Nanobody design against a Paenibacillus acyl carrier protein

The target is an acyl carrier protein from Paenibacillus, possibly a single domain of it. The binder is a 124-residue nanobody (VHH), and both chains are numbered sequentially, without antibody numbering.

Target sequence: MSNTLLAEITAYIVKLTGEEGLEPSDHLFESGLLTSLDVLDMISHLENTYGVELTDEDVDIQQFGTIAGLYELVNQKSGERQRNVGV

Starting nanobody: QVQLVESGGGLVQAGDSLRLACAASGITDNIFYIGWFRQAPGKEREYIARIYWVRGSTYYADSVKGRYTISRDNAKNTAYLQMNSLKPEDTANYYCAAAGSLSRTISEEEYDYWGQGTQVTVSS

A model of the two together, with the target as the first chain:
């Protein structure tokens, strides 16, 4: 139905790549749609938009290299942030 | 819980068009695709088309590309399959299915919820 997070991440990656037909499992770096030059922009975008903090371990090509992986990463980090906010 | 109900099947003549509907209820944020499959008598269930729900992007099996169109109505939580230029070979039981998987699978194993099917019979 309405999955706002997935819709927003999809729209961001479509805008970044110019590729309208992307599916969540499409490989973004191995296909050549994105390069290492895009990684800092992606990190900045996710942290600023969703209020999450990404570590070097989080920036893994298997997770960072698909819309599905980005969606799962933001969900994971948002859950960790919610637990930490209670401090 | 997710429930899918197909409708719009029937008996038509070769060359006719038919529009199937898949009404979905109980949809959660974890449903990412609605797809259509068909099963002709004596054959394995065959992938036809899928729609990536949050964006409305559509994808088709080669066997139906150009003749079938999948679409959605978000307000009604309904997917449609428009079938044009029907042939006797299109005779099958047609199923809609919903996937909680983010893979772009054409495999029925990736679909978690299934309707009971609607029969399409195309006479020559």
């Amino acid at each position: 139905m309405s999955n706002t997070l997935l819709a927003e991440i999809t729209a961001y990656i479509v805008k970044l790549t110019g590729e309208e037909g992307l599916e969540p499992s499409d490989h973004l770096f191995e296909s050549g749609l994105l390069t290492s030059l895009d990684v800092l922009d992606m990190i900045s975008h996710l942290e600023n938009t969703y209020g999450v903090e990404l570590t070097d371990e989080d920036v893994d090509i298997q997770q960072f290299g698909t819309i599905a992986g980005l969606y799962e990463l933001v969900n994971q980090k948002s859950g960790e942030r919610q637990r930490n906010v209670g401090v | 819980q997710v429930q899918l109900v197909e409708s719009g099947g029937g008996l038509v003549q070769a060359g006719d068009s038919l529009r199937l509907a898949c009404a979905a209820s109980g949809i959660t944020d974890n449903i990412f695709y609605i797809g259509w499959f068909r099963q002709a008598p004596g054959k394995e269930r065959e992938y036809i088309a899928r729609i990536y729900w949050v964006r409305g992007s559509t994808y088709y099996a080669d066997s139906v590309k150009g003749r079938y169109t999948i679409s959605r109505d978000n307000a009604k939580n309904t997917a449609y399959l428009q079938m044009n230029s029907l042939k006797p070979e299109d005779t099958a039981n047609y199923y809609c299915a919903a996937a909680g998987s983010l893979s772009r699978t054409i495999s029925e194993e990736e679909y978690d919820y299934w309707g009971q099917g609607t029969q399409v019979t195309v006479s020559s």

The site comprises the target's N-terminal tail (M1 to N3), the helix after it (including L6, A7 and T10), an acidic loop (E20 to D26) and a later helix (A68, Y71 and E72). At the start, the nanobody's CDR1 lies mainly by the tail, CDR2 spans the first helix and the loop, and CDR3 reaches the later helix.

All structures and outcomes here are computed, and none has been measured. Each round mutates the binder and is compared with the baseline, the best design so far.

Round 1. R to P at position 55, S to L at position 57 and L to Y at position 102 underperform badly in silico. The variant cannot be placed reliably on the target. In the baseline, R55 in CDR2 pairs with target E20, S57 grazes it, and L102 in CDR3 sits against target P24, A68 and Y71. Proline removes a charge and constrains the backbone, but any of the mutations could be responsible.

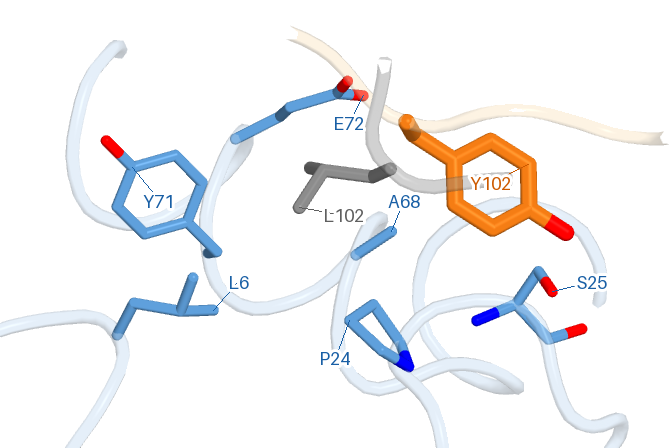
L to Y at position 102, overlaid on the earlier pose near target P24, A68 and Y71, with the old side chain gray, the new one orange and target residues blue. Only one of the repeated predictions is pictured each time, with dashes for its possible hydrogen bonds; a bond that most other predictions lack is treated as absent in the text.

Round 2. With W to Y at position 53 and L to P at position 102, the predicted effect is strongly negative. No dependable pose emerges. Binder W53 originally rests against target M1. Proline probably cannot match leucine's reach toward target P24 and Y71, and it may distort CDR3.

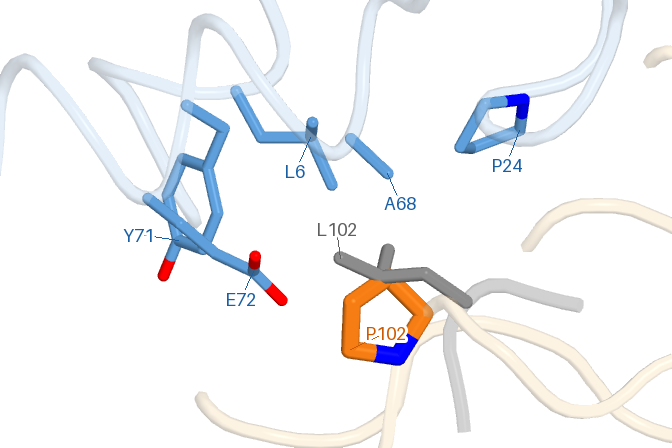
L to P at position 102, overlaid on the earlier pose near target L6, P24 and Y71.

Round 3. F to A at position 32, R to N at position 55 and G to V at position 100 outperform the baseline in silico and are carried forward. A32 gives up phenylalanine's contact with target L6 and Y71, N55 loses the salt bridge to target E20, and V100, like the glycine, makes no lasting contact. Binder I31 and N77 now engage target M1, while I27 leaves it and D29 loses its backbone hydrogen bond to target N3. The mutated residues' contacts do not explain the gain, which may come from a reseated tail.

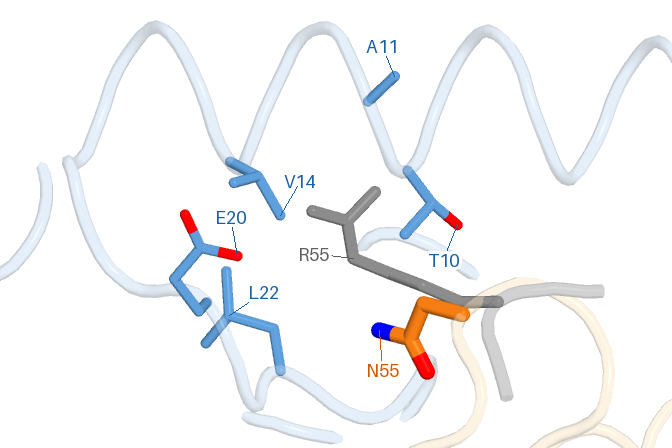
R to N at position 55, with target T10, V14, E20 and L22.

Round 4. The predicted effect of N to S at position 55 and S to P at position 103 is large and negative, leaving the pose uncertain. Binder N55 only brushes target T10, E20 and L22, and S103 only skims target S25. With so little contact to lose, a proline-induced change in CDR3 shape is one possible cause.

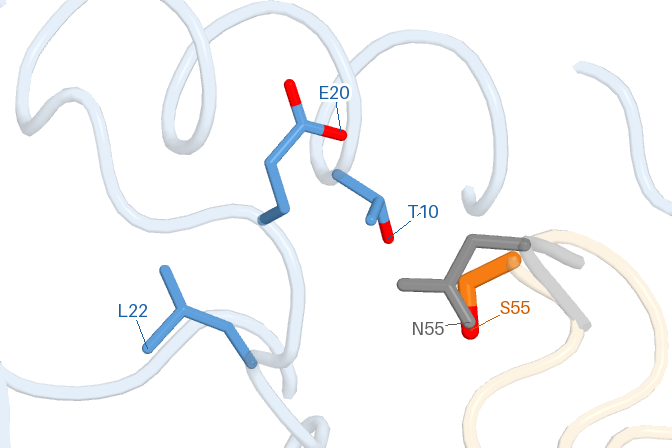
N to S at position 55, overlaid on the earlier pose near target T10, E20 and L22.

Round 5. N to Y at position 55 with L to I at position 102 underperforms in silico. Y55 gains contact with target T10, A11 and V14 and hydrogen-bonds to E20. However, I102 no longer reaches target L6, and binder I31 and N77 release target M1. Added contact in one place may not repay losses elsewhere.

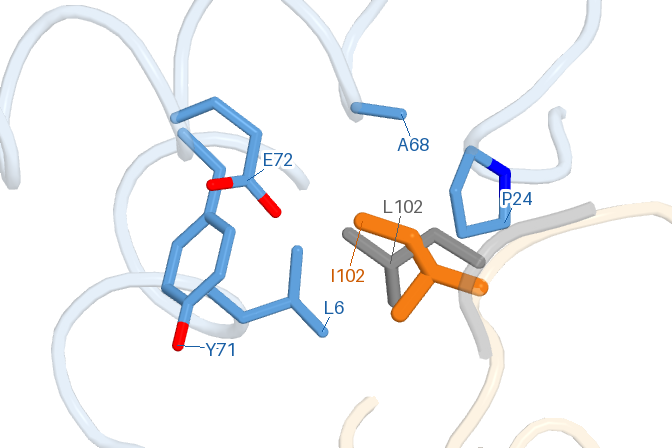
L to I at position 102, with target L6, P24, A68 and Y71.

Round 6. T to P at position 28, Y to D at position 33 and R to Y at position 104 underperform by a wide margin in silico. The model finds no convincing placement. In the baseline, T28 touches target M1, while Y33 hydrogen-bonds to target E23 and R104 forms a salt bridge with it. Removing a positive charge and adding a negative one beside this glutamate is plausibly costly.

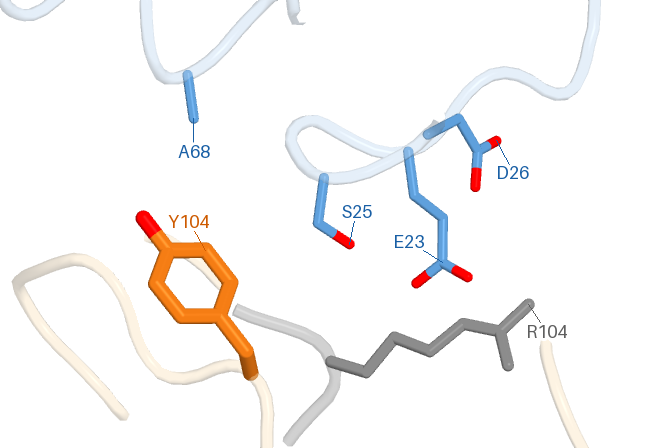
R to Y at position 104, overlaid on the earlier pose near target E23, S25 and D26.

Round 7. For R to G at position 50 and L to V at position 102, the predicted effect is sharply negative. The complex has no trustworthy pose. Glycine removes binder R50's salt bridge to target E23 and may loosen the strand, while valine offers less hydrocarbon to the patch around target L6 and Y71.

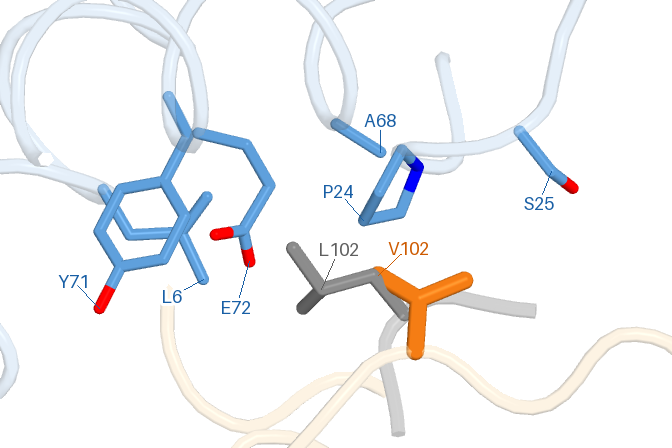
L to V at position 102, overlaid on the earlier pose near target L6, P24 and Y71.

Round 8. Y to F at position 52, W to A at position 53 and T to P at position 105 have a positive predicted effect, and this variant becomes the baseline. F52 loses the hydrogen bond to target T10 but stays against L6 and P24 and adds E23. A53 leaves target M1, and position 105 remains out of steady contact. Binder N55 now hydrogen-bonds to the backbone of target E20, S57 bonds to target E23, and D29 meets target S2. Meanwhile binder R50 and Y59 let go of the acidic loop. CDR2 seems to settle differently, though no single mutation can be credited.

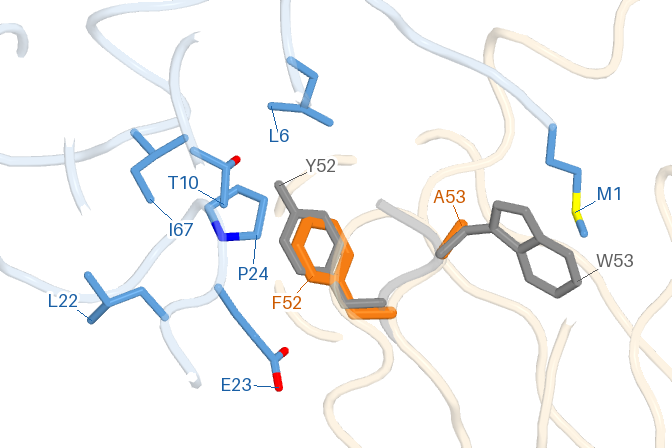
Y to F at position 52 and W to A at position 53, with target M1, L6, T10, E23 and P24.

Round 9. Y to N at position 33 and S to N at position 103 underperform heavily in silico. No reliable pose remains. Binder Y33 both lies against target E23 and hydrogen-bonds to it, whereas S103 hardly meets the target. Asparagine can donate a hydrogen bond but is probably too short to replace the tyrosine.

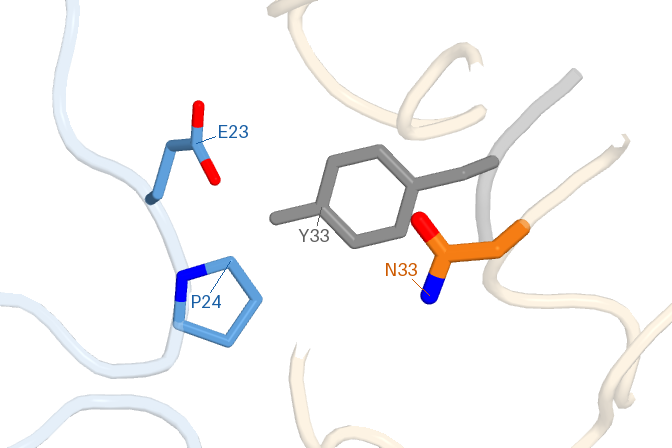
Y to N at position 33, with target E23 and P24.

Round 10. The predicted effect is strongly negative for Y to R at position 33, I to R at position 34 and S to R at position 57. The binder's placement becomes doubtful. Y33 and S57 are hydrogen-bond partners of target E23, and I34 touches target M1. Arginine might seem suited to an acidic loop, but these long, charged side chains may crowd the site or disturb the nanobody's fold.

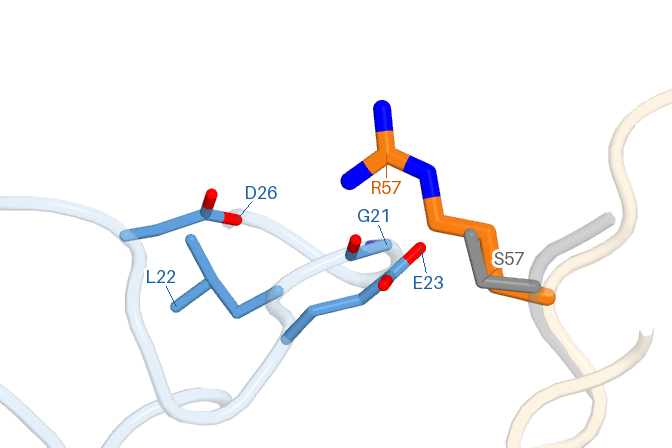
S to R at position 57, overlaid on the earlier pose near target G21, E23 and D26.

Round 11. T to A at position 28, S to A at position 57 and L to F at position 102 markedly underperform in silico. A28 leaves target M1, and A57 touches target E23 but cannot hydrogen-bond to it. F102 meets the same target residues as leucine. Binder A24 picks up target M1 as I31 loses it, and Y33 no longer lies against target E23. A looser hold on that glutamate may contribute.

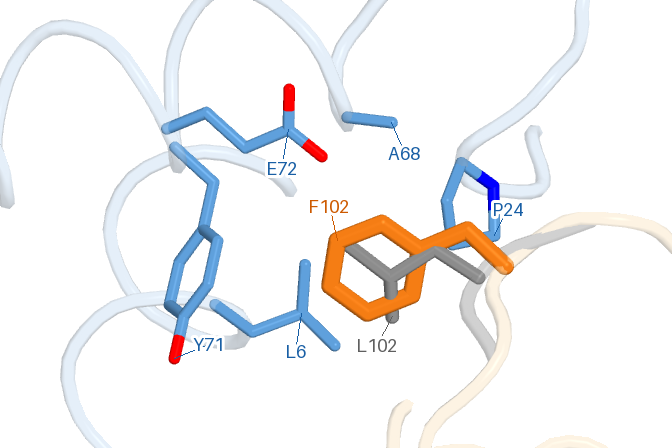
L to F at position 102, with target L6, P24, A68 and Y71.

Round 12. Y to R at position 33, N to L at position 55 and S to G at position 57 have a large negative predicted effect. No credible pose is found. All the replaced residues hydrogen-bond to the target's acidic loop, Y33 and S57 to E23 and N55 to the backbone of E20 and L22. Leucine and glycine have no polar side chain to continue this work.

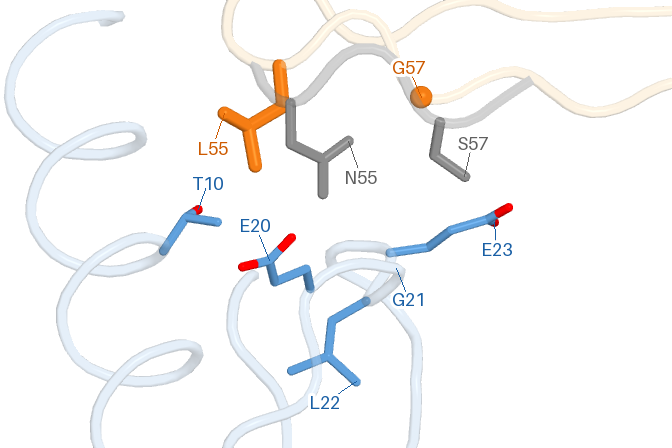
N to L at position 55 and S to G at position 57, with target E20, L22 and E23.

Round 13. In silico, D to T at position 29, S to M at position 103 and R to Y at position 104 underperform severely. T29 stays beside target S2 but loses the hydrogen bond to its backbone, and M103 still only skims target S25. Y104 lies along target E23 and S25 and hydrogen-bonds to D26, replacing arginine's salt bridges to E23 and D26. A neutral ring seems a poor substitute for positive charge here.

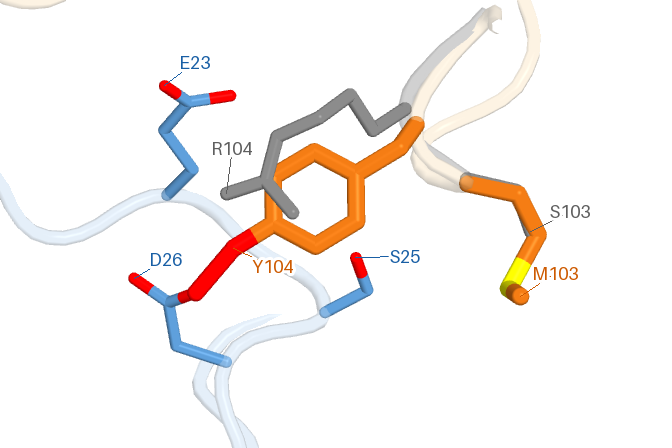
R to Y at position 104 and S to M at position 103, with target E23, S25 and D26.

Round 14. V to W at position 54, L to F at position 102 and S to Q at position 103 underperform greatly in silico, with no settled pose. Binder V54 fits against target L6, A7 and T10, where tryptophan may be too bulky. F102 keeps its contacts in round 11, so it need not dislodge the binder by itself.

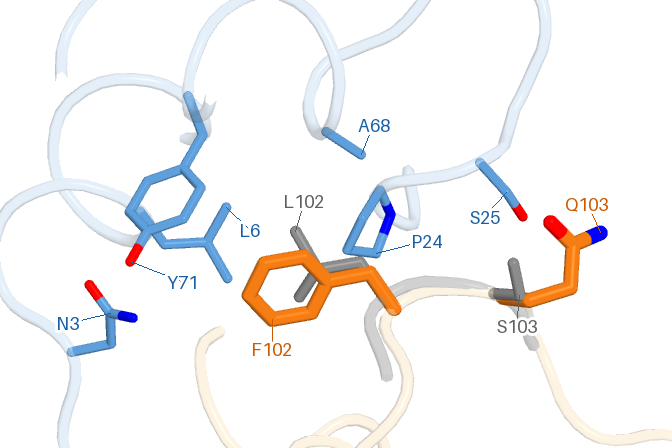
L to F at position 102 and S to Q at position 103, with target L6, P24, S25 and Y71.

Round 15. With I to Q at position 31, Y to F at position 33 and S to A at position 57, the predicted effect is steeply negative. The pose is unresolved. Q31 puts a polar group where isoleucine touches target M1. The other mutations each remove only a hydroxyl that bonds to target E23, suggesting that those groups matter.

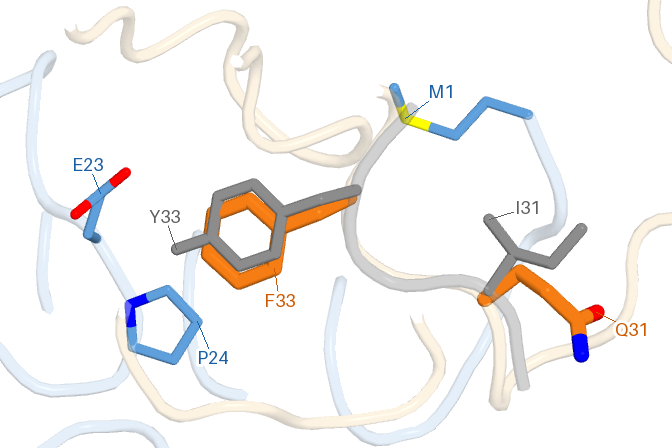
Y to F at position 33 and I to Q at position 31, with target M1, E23 and P24.

Round 16. I to L at position 34 and L to I at position 102 underperform substantially in silico. L34 still touches target M1, and I102 keeps all of leucine's partners. Binder D29 shifts from lying against target S2 to a backbone hydrogen bond with N3. These contacts do not explain so large a drop, though side-chain branching may matter.

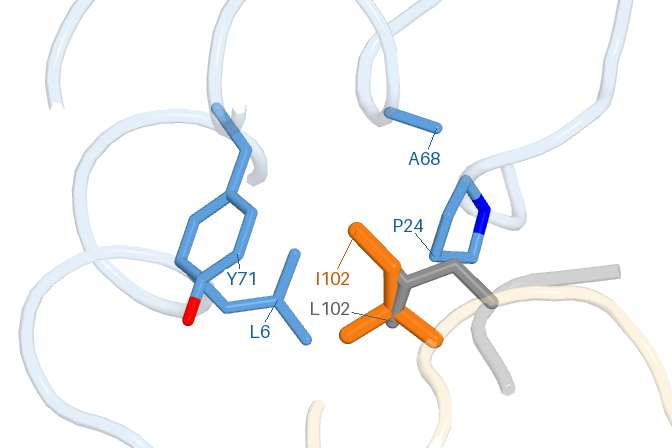
L to I at position 102, with target L6, P24, A68 and Y71.

Round 17. The predicted effect of D to E at position 29, S to L at position 57 and L to V at position 102 is strongly negative. E29 loses the hydrogen bond to target S2, and L57 loses the one to target E23. V102 keeps leucine's partners and adds target E72. Binder R50 regains its salt bridge to target E23 as Y33 loses close contact there, apparently without making up for the losses.

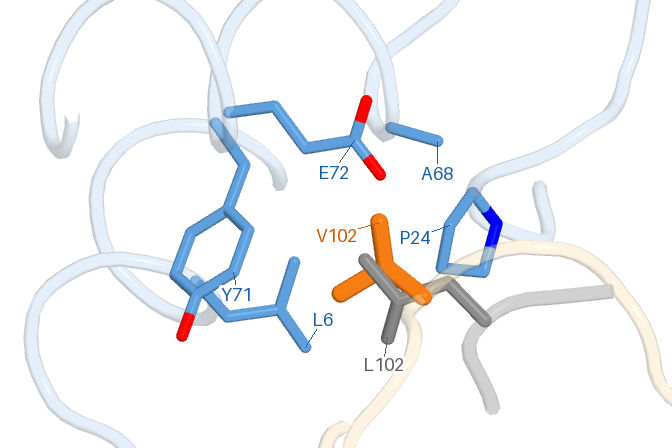
L to V at position 102, with target L6, P24, Y71 and E72.

Round 18. T to W at position 28 with S to Y at position 103 underperforms by a large margin in silico. W28 stays against target M1, and Y103 makes fuller contact with target S25. However, binder I31 loses target M1, framework N74 loses its backbone hydrogen bond to it, and D29 no longer rests on target S2. The bulky tryptophan may be displacing the tail.

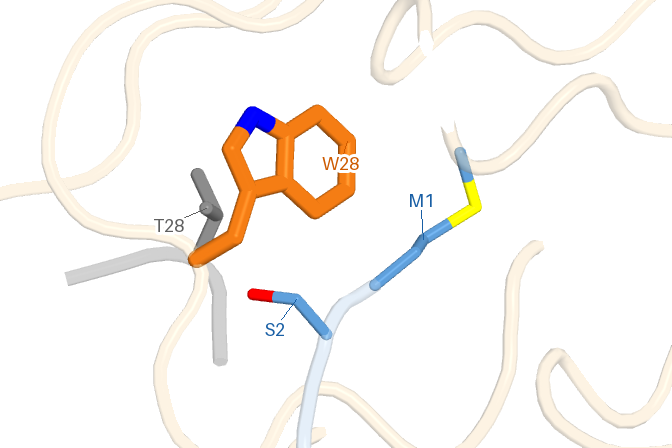
T to W at position 28, with target M1 and S2.

Round 19. S to Y at position 103 with I to T at position 106 outperforms the baseline in silico and is kept. Where serine only skims target S25, Y103 lies against S25 and A68 and hydrogen-bonds to E72. Binder L102 also reaches target E72, and R104 adds a hydrogen bond to target S25. Binder D29, I31 and Y33 lose some contact. Position 106 makes no steady contact before or after, so the tyrosine is the more visible contributor. Yet round 18 has it too, so the outcome depends on the accompanying mutation.

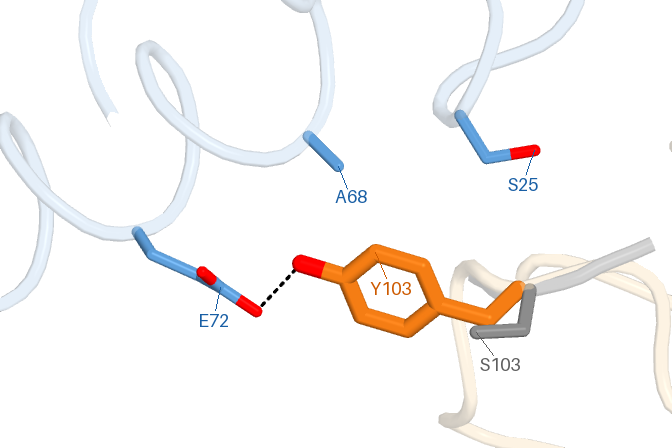
S to Y at position 103, with target S25, A68 and E72.

The best design overall combines the mutations of rounds 3, 8 and 19. It far outperforms the starting nanobody in silico, and its interface is predicted with confidence.

Final nanobody: QVQLVESGGGLVQAGDSLRLACAASGITDNIAYIGWFRQAPGKEREYIARIFAVNGSTYYADSVKGRYTISRDNAKNTAYLQMNSLKPEDTANYYCAAAVSLYRPTSEEEYDYWGQGTQVTVSS

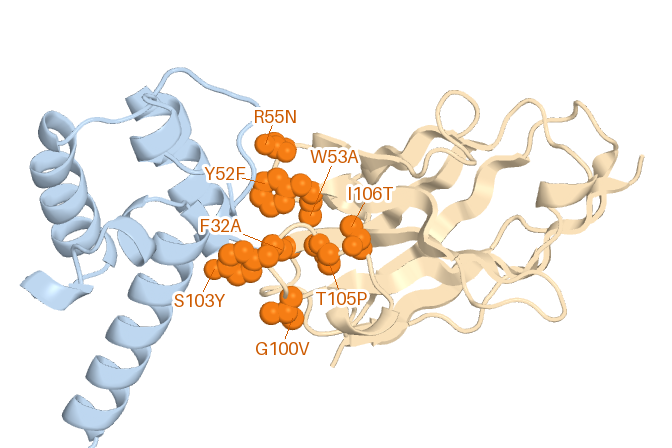
The final complex, with the target pale blue, the binder pale orange and side chains that differ from the start as orange spheres.

The predictions favor a binder that covers the target's hydrophobic patch and meets its acidic loop with hydrogen-bond donors and a well-placed positive charge. Because mutations come in groups, each preference is an inference.

For the patch, they favor leucine at binder position 102 against target L6, P24, A68 and Y71, phenylalanine at 52 over target L6 and P24, and a compact valine at 54 on the first helix. Every variant replacing L102 underperforms, even when its contacts survive.

For the loop, they favor tyrosine at binder position 33 bonding to target E23, a small serine at 57 beside it, asparagine at 55 facing the backbone, and arginine at 104 pairing with target E23 and D26. Tyrosine at 103 can extend the interface to target E72. The tail's M1 is held by binder I34 and framework R72, N74 and N77.

The predictions disfavor removing polar groups around target E23, crowding it with extra arginines, tryptophan at binder positions 28 or 54, and proline at 102 or 103.